# Nanobody mutants against Bacillaceae dihydroorotate dehydrogenase

The target, dihydroorotate dehydrogenase from Bacillaceae (possibly a single domain): MSSLMIVGADRLGGILDKLSSVGFDDVYHVNGRKGKMVNMEIPEKVSCILVLTDYVNHNLSTVIKKRAKSQSIPIYFAKRSWCSIYTVLKGVSA

The starting nanobody, numbered sequentially along the chain: DVQLVESGGGLVQPGGSLRLSCAASESHVIILVIAWYRQGPGEQRELVAVIKYSGSTKYADSVKGRFTISRDNAKNMVYLLMSNLRPEDTAVYYCNRGLRNPWGQGTQVTVSS

Modelled complex:
């Protein structure tokens, strides 16, 4: 059982349906334009973070990297495409 | 962990209808796949219907054409509309995300004359 935080993009579309096939149960989605991530904690149940590099502003990316490091949460980077996401996430979840 | 709470059960006559609800404890989490299960007296839990976040559905053969699973992602709610109910549909109904502990209390559906 694994919860994934996705940072970036306004909408995830068909990606959400495919994420269950790699073992994730829940997703916390942070919009790529959200400027107030600095006031948000990563939920304790989040097992890893995926940043959608082509749909995230630099300030948000910087904040999430710093928080992931401080909380020892694995962080991954991919384009907003299933091919890119699958390549990065395959084998990550139990 | 995110909790799922079932409601909407009751006593109904054969041929009747009920709508069950499944509420998530957190409104901001996306639950990718939610399913309804049921357990009759002395029976094992069986899958009834499955719904993905996109609205894609799957049904057990015994309920096809009679039950409809749906979800309202804005409210983080999942529903099971049960029509043309039969005595063999009598069970405790649970919503869950893939046979994961802990299970909720469930909601009792009783179909009898």
């Amino acid at each position: 059982m694994s919860s994934l935080m996705i940072v970036g993009a306004d909408r995830l579309g068909g990606i959400l349906d495919k994420l269950s096939s790699v073992g994730f149960d829940d997703v916390y989605h942070v919009n790529g334009r959200k400027g107030k991530m600095v006031n948000m904690e990563i939920p304790e149940k989040v097992s890893c973070i995926l940043v959608l590099t082509d749909y995230v502003n630099h300030n948000l990316s910087t904040v999430i990297k710093k928080r992931a490091k401080s909380q020892s949460i694995p962080i991954y980077f991919a384009k907003r495409s299933w091919c890119s996401i699958y390549t990065v996430l395959k084998g990550v979840s139990a | 962990d995110v909790q799922l709470v079932e409601s909407g059960g009751g006593l109904v006559q054969p041929g009747g209808s009920l709508r069950l609800s499944c509420a998530a404890s957190e409104s901001h989490v996306i639950i990718l796949v939610i399913a309804w299960y049921r357990q009759g007296p002395g029976e094992q839990r069986e899958l009834v219907a499955v719904i993905k976040y996109s609205g894609s559905t799957k049904y057990a053969d015994s309920v096809k054409g009679r039950f409809t699973i749906s979800r309202d992602n804005a409210k983080n709610m999942v529903y099971l509309l049960m029509s043309n109910l039969r005595p063999e549909d009598t069970a405790v109904y649970y919503c869950n995300r893939g046979l994961r502990n802990p299970w909720g209390q469930g909601t009792q559906v009783t179909v009898s004359s």

Every structure and binding outcome here is a computational prediction, not a measurement.

## L to P at position 32, V to K at position 33

In the binder's CDR1, L32 contacts target L16, L19, S20, F24, D25 and V27, with a backbone hydrogen bond to D25. Binder V33 grazes target S20. Does this mutant improve predicted binding?

Yes, and it becomes the running best. P32 contacts only target V27, K33 still grazes S20, and binder R97 gains contact with D25. The thinner contacts do not explain the gain, though proline may stiffen the loop usefully.

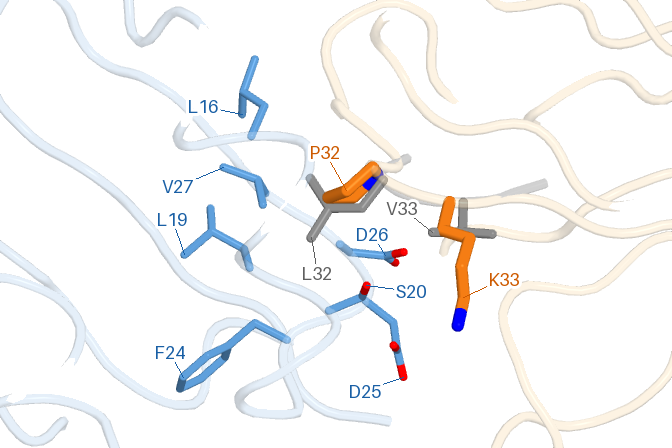
L to P at position 32 and V to K at position 33 near target L16, S20, D25 and V27, with old side chains gray, new ones orange and target residues blue. These views use one predicted model apiece and draw its polar contacts as dashes; the description keeps to bonds found in a majority of the models.

## K to L at position 52, L to N at position 99

Binder K52, in CDR2, rests against target D17, while L99, in CDR3, has no steady contact. Is this mutant an upgrade?

Yes, a predicted upgrade, and the running best now carries all four swaps. L52 still meets target D17, N99 stays free, and binder P32 gains L16. Lysine formed no salt bridge, so leucine may supply all the packing needed.

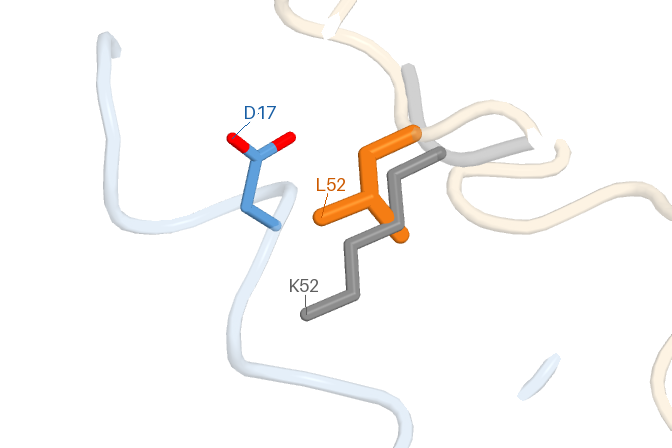
K to L at position 52, beside target D17.

## E to Y at position 26, I to Q at position 31

Binder E26 hydrogen-bonds to target Y28 and forms a salt bridge with K45. Binder I31 brushes target D25 and D26. How would these swaps change engagement?

They weaken predicted engagement. Q31 hydrogen-bonds to target D26, but Y26 makes no steady contact and binder P32 loses L16. Losing the charge pair probably outweighs the new bond.

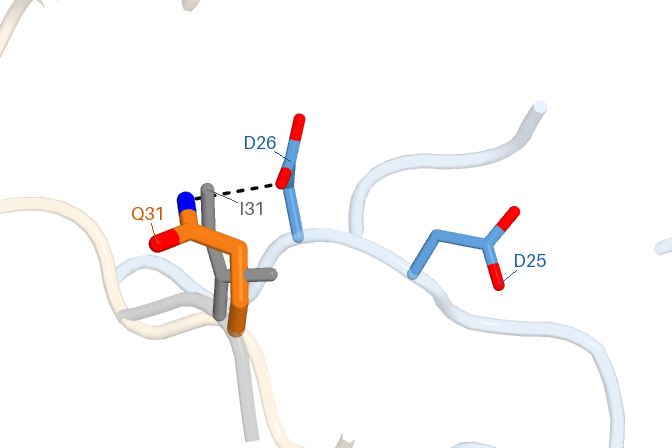
I to Q at position 31, beside target D25 and D26.

## V to F at position 29, R to Y at position 97

Binder V29 lies against target D26 and Y28. Binder R97 contacts target M1 and D25 and forms a salt bridge with D26. Does this mutant improve binding?

No, a large predicted regression. F29 adds target V27, P43, K45 and V46, and Y97 hydrogen-bonds to D26, but binder E26 and R97 no longer supply salt bridges. The ring at 29 may crowd CDR1, and tyrosine lacks arginine's charge.

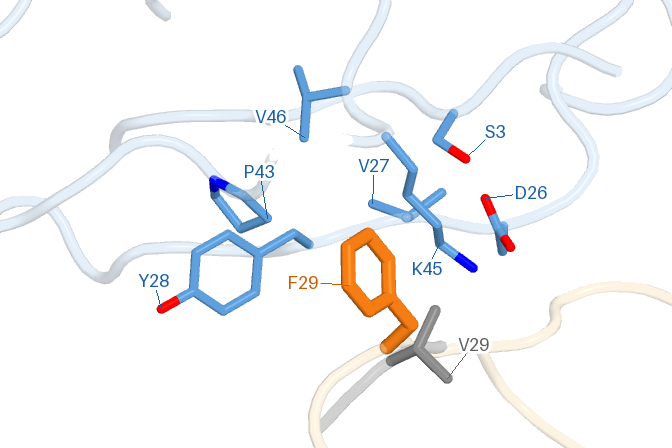
V to F at position 29, among target D26, Y28, P43, K45 and V46.

## V to L at position 29, S to R at position 54

Binder V29 touches target D26 and Y28, and binder S54 hydrogen-bonds to D17 through both backbone and side chain. Is this an upgrade?

No, a steep predicted downgrade. R54 reaches target G13 and G14 but keeps only the backbone bond to D17. L29 retains valine's partners, yet binder E26 loses its salt bridge, and I30 and P32 lose packing against target V27. Despite new bonds elsewhere, the larger residues seem to unseat CDR1.

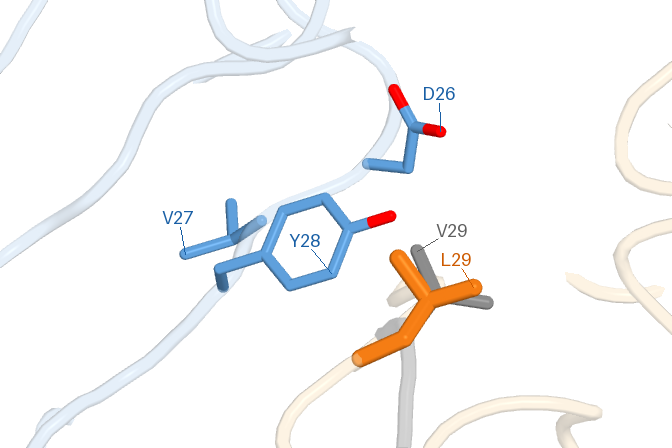
V to L at position 29, beside target D26, V27 and Y28.

## P to Y at position 32, S to T at position 54

Binder P32 nestles against target L16 and V27, while S54 holds target D17. How would these swaps change engagement?

They sharply weaken predicted engagement, leaving no reliable binding pose. Tyrosine may loosen the loop, or threonine's extra methyl may disturb the bonds to D17.

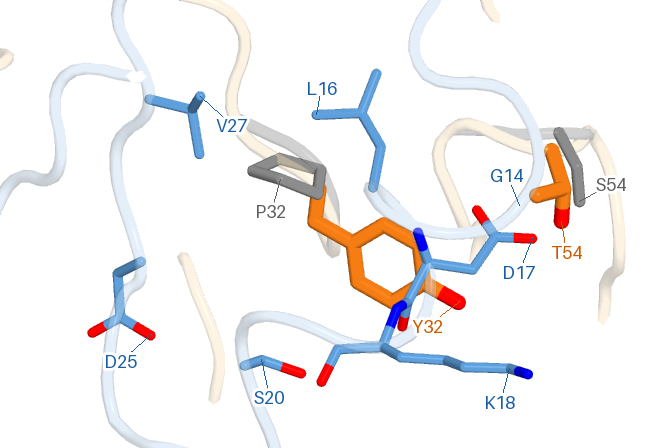
P to Y at position 32 and S to T at position 54, overlaid on the earlier pose near target L16, D17 and V27.

## H to M at position 28, R to F at position 97

Binder H28 leans on target Y28, and binder R97 pairs with D26. Does this mutant improve binding?

No, a large predicted regression, with the binder's placement uncertain. Phenylalanine offers the acidic D26 neither charge nor a hydrogen bond, a plausible cause, although methionine may contribute.

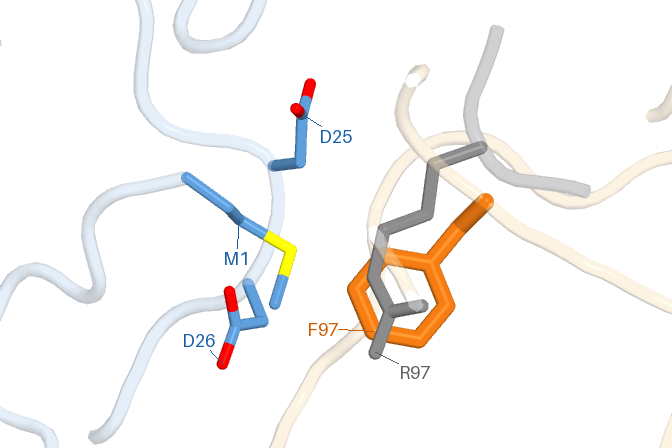
R to F at position 97, near target M1, D25 and D26.

## I to F at position 30, R to A at position 100

Binder I30 contacts target L16 and V27, bonding backbone to backbone with V27. Binder R100 forms a salt bridge with target D25. Is this an upgrade?

No, a predicted downgrade. F30 keeps those contacts and adds target H29, while A100 makes no steady contact. Binder N101 hydrogen-bonds to D25, but probably cannot replace the lost charge.

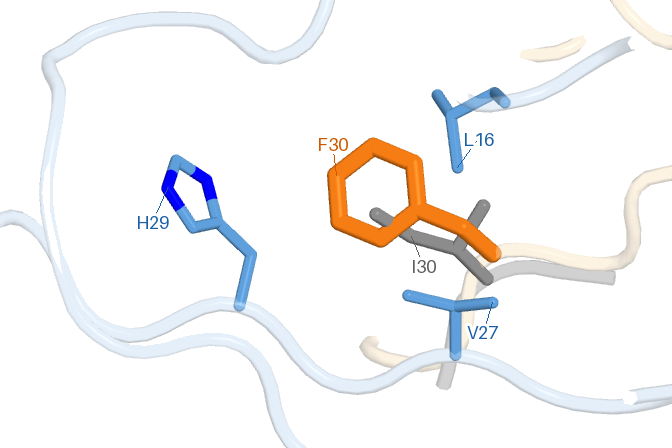
I to F at position 30, beside target L16, V27 and H29.

## S to R at position 54, R to Q at position 97

Binder S54 and R97 hold target D17 and D26, respectively. How would these swaps change engagement?

Predicted engagement falls sharply, and no dependable pose emerges. Glutamine cannot form a salt bridge, and arginine may be too long to mimic serine, so both anchors could suffer.

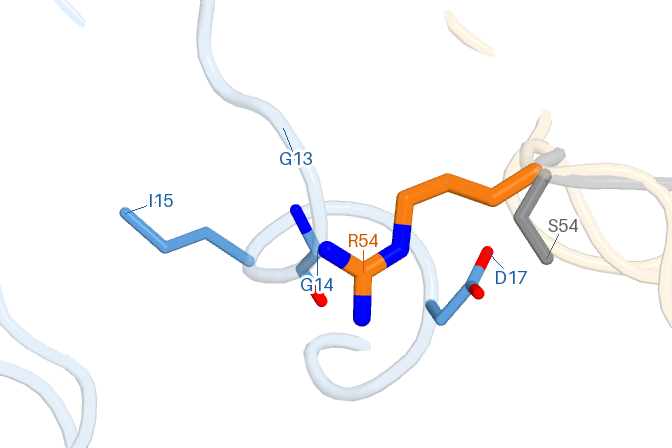
S to R at position 54, overlaid on the earlier pose near target G13, G14 and D17.

## P to V at position 32, S to K at position 54

Binder P32 meets target L16 and V27, and S54 lends its hydroxyl to target D17. Does this mutant improve binding?

No, predicted binding is far worse, with no convincing placement. Valine is hydrophobic but lacks proline's rigidity, and lysine's charge may be no substitute for a well-placed hydroxyl.

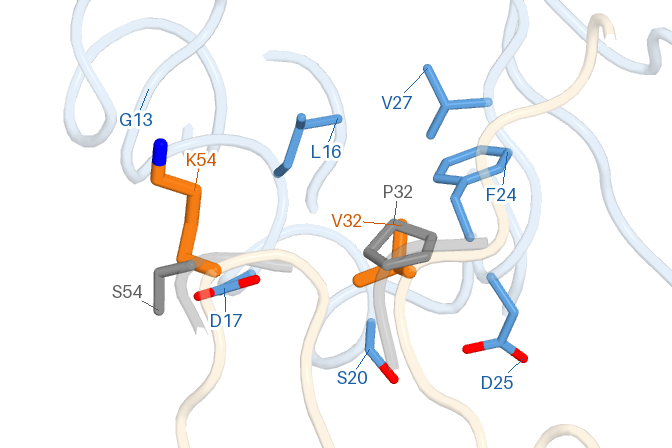
P to V at position 32 and S to K at position 54, near target L16, D17 and V27.

## L to F at position 52, R to H at position 97

Binder L52 touches target D17, while R97 spans target M1, D25 and D26. Is this an upgrade?

No, a large predicted downgrade. F52 still touches D17, but H97 makes only a hydrogen bond to D26, and binder R100 loses its salt bridge with D25. Histidine, shorter and mostly neutral, likely suits this acidic patch poorly.

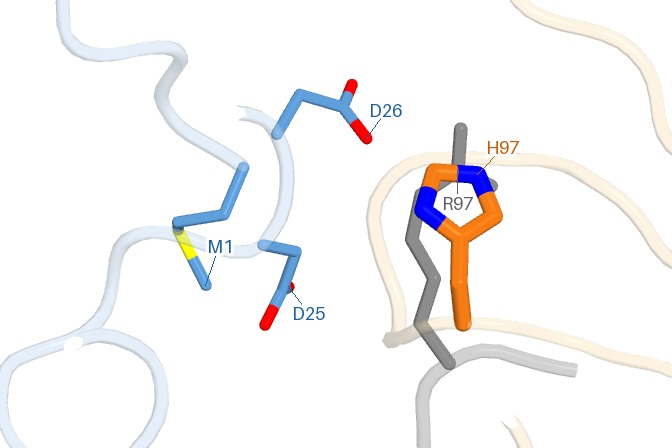
R to H at position 97, near target M1, D25 and D26.

## H to T at position 28, S to A at position 56

Binder H28 rests on target Y28, and binder S56, in CDR2, has no steady partner. How would these swaps change engagement?

They leave predicted engagement about the same, so the running best stays. T28 only skims target V27 and Y28, and A56 remains free. The histidine contact therefore appears dispensable.

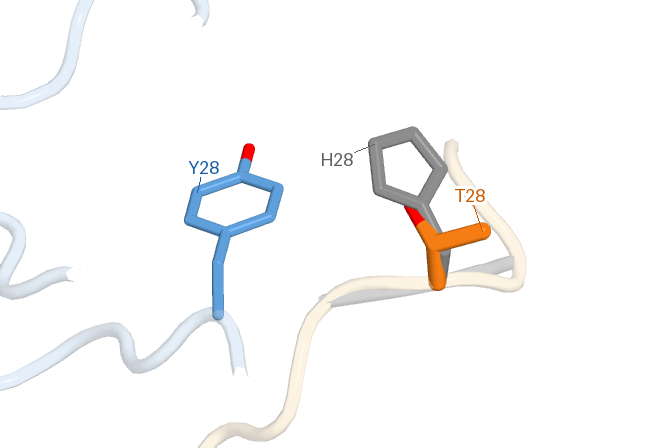
H to T at position 28, beside target Y28.

## Y to M at position 53, R to Y at position 100

Binder Y53 lies against target L16, its backbone bonded to D17, while R100 pairs with target D25. Does this mutant improve binding?

No, a large predicted regression, without a trustworthy pose. Losing the ring against L16, the charge beside D25, or both could be responsible.

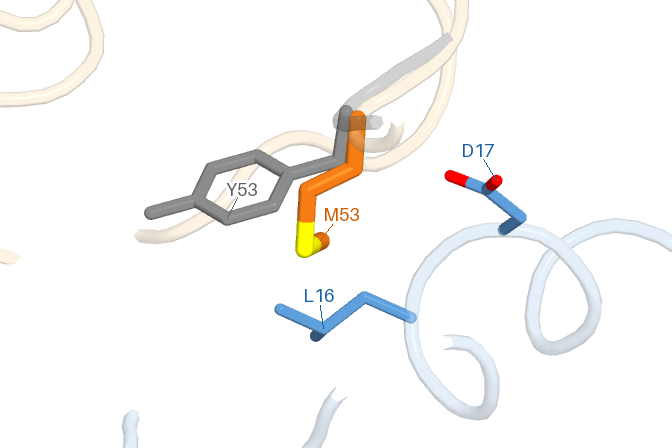
Y to M at position 53, overlaid on the earlier pose near target L16 and D17.

## I to V at position 31, P to N at position 32

Binder I31 lightly touches target D25 and D26, and P32 sits against target L16 and V27. Is this an upgrade?

No, a severe predicted downgrade, with the pose unresolved. Valine is a modest change, so the likelier cause is flexible, polar asparagine facing a hydrophobic patch.

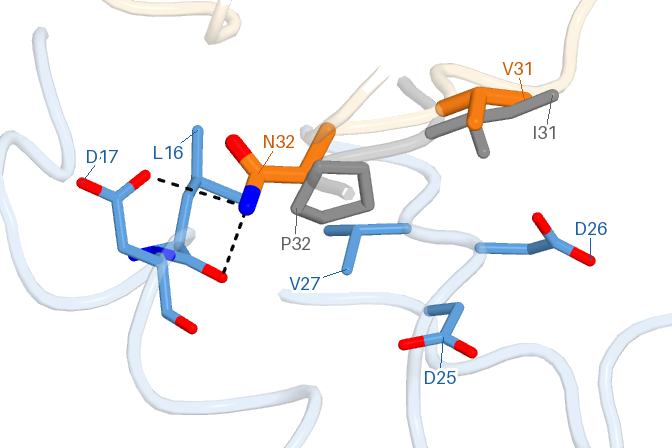
I to V at position 31 and P to N at position 32, near target L16, D25, D26 and V27.

## P to R at position 32, Y to D at position 53

Binder P32 and Y53 both contact target L16, with P32 also reaching V27. How would these swaps change engagement?

They greatly weaken predicted engagement, and no pose is credible. Both put charges beside a hydrophobic residue, and aspartate may also repel target D17.

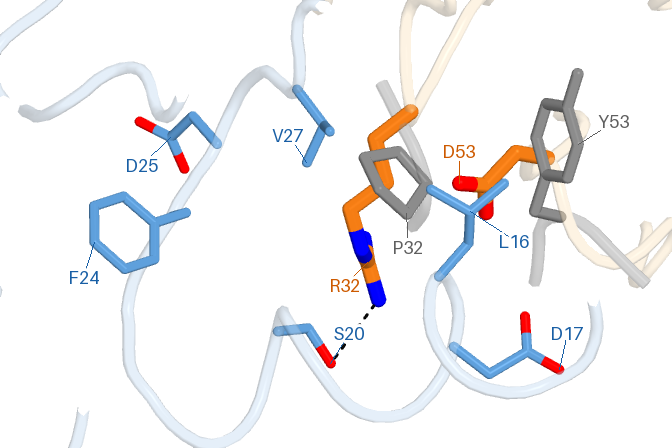
P to R at position 32 and Y to D at position 53, near target L16, D17 and V27.

## E to R at position 26, P to N at position 32

Binder E26 bonds to target Y28 and K45, while P32 covers target L16 and V27. Does this mutant improve binding?

No, a large predicted regression, with no assured placement. Arginine likely repels K45, and asparagine again removes proline's constraint.

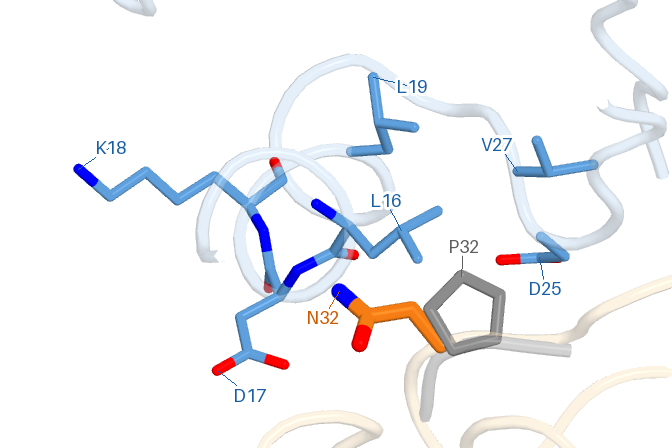
P to N at position 32, overlaid on the earlier pose near target L16, D25 and V27.

## What this target wants

The overall best carries P32, K33, L52 and N99. It has a confidently modelled interface and is predicted to bind far better than the start. Its swaps came in pairs, so none earns individual credit.

Its sequence: DVQLVESGGGLVQPGGSLRLSCAASESHVIIPKIAWYRQGPGEQRELVAVILYSGSTKYADSVKGRFTISRDNAKNMVYLLMSNLRPEDTAVYYCNRGNRNPWGQGTQVTVSS

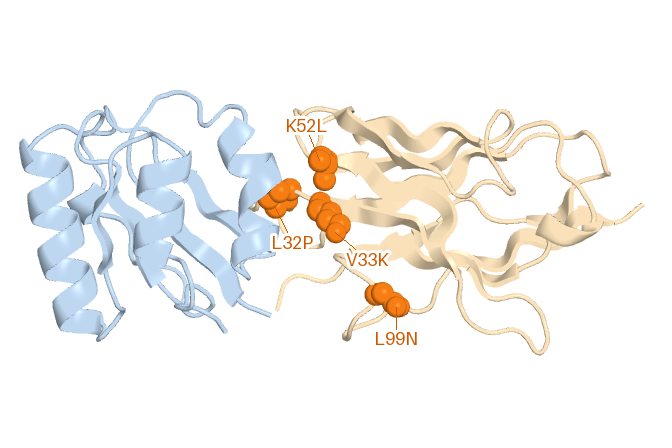
The final complex, with the target pale blue, the binder pale orange and changed side chains as orange spheres.

The predictions favor complementary charges: binder E26 facing target K45, and R97 and R100 facing target D26 and D25. They favor compact hydrophobic CDR1 residues, with V29 against target Y28, and I30 and P32 against L16 and V27. In CDR2, they favor aromatic Y53 against target L16 and the small hydroxyl of S54 at D17.

Binder positions 28 and 56 appear tolerant. The predictions disfavor removing the salt bridges, enlarging positions 29 or 54, and replacing P32, although each was tested alongside another swap. Extra contacts did not make up for lost anchors.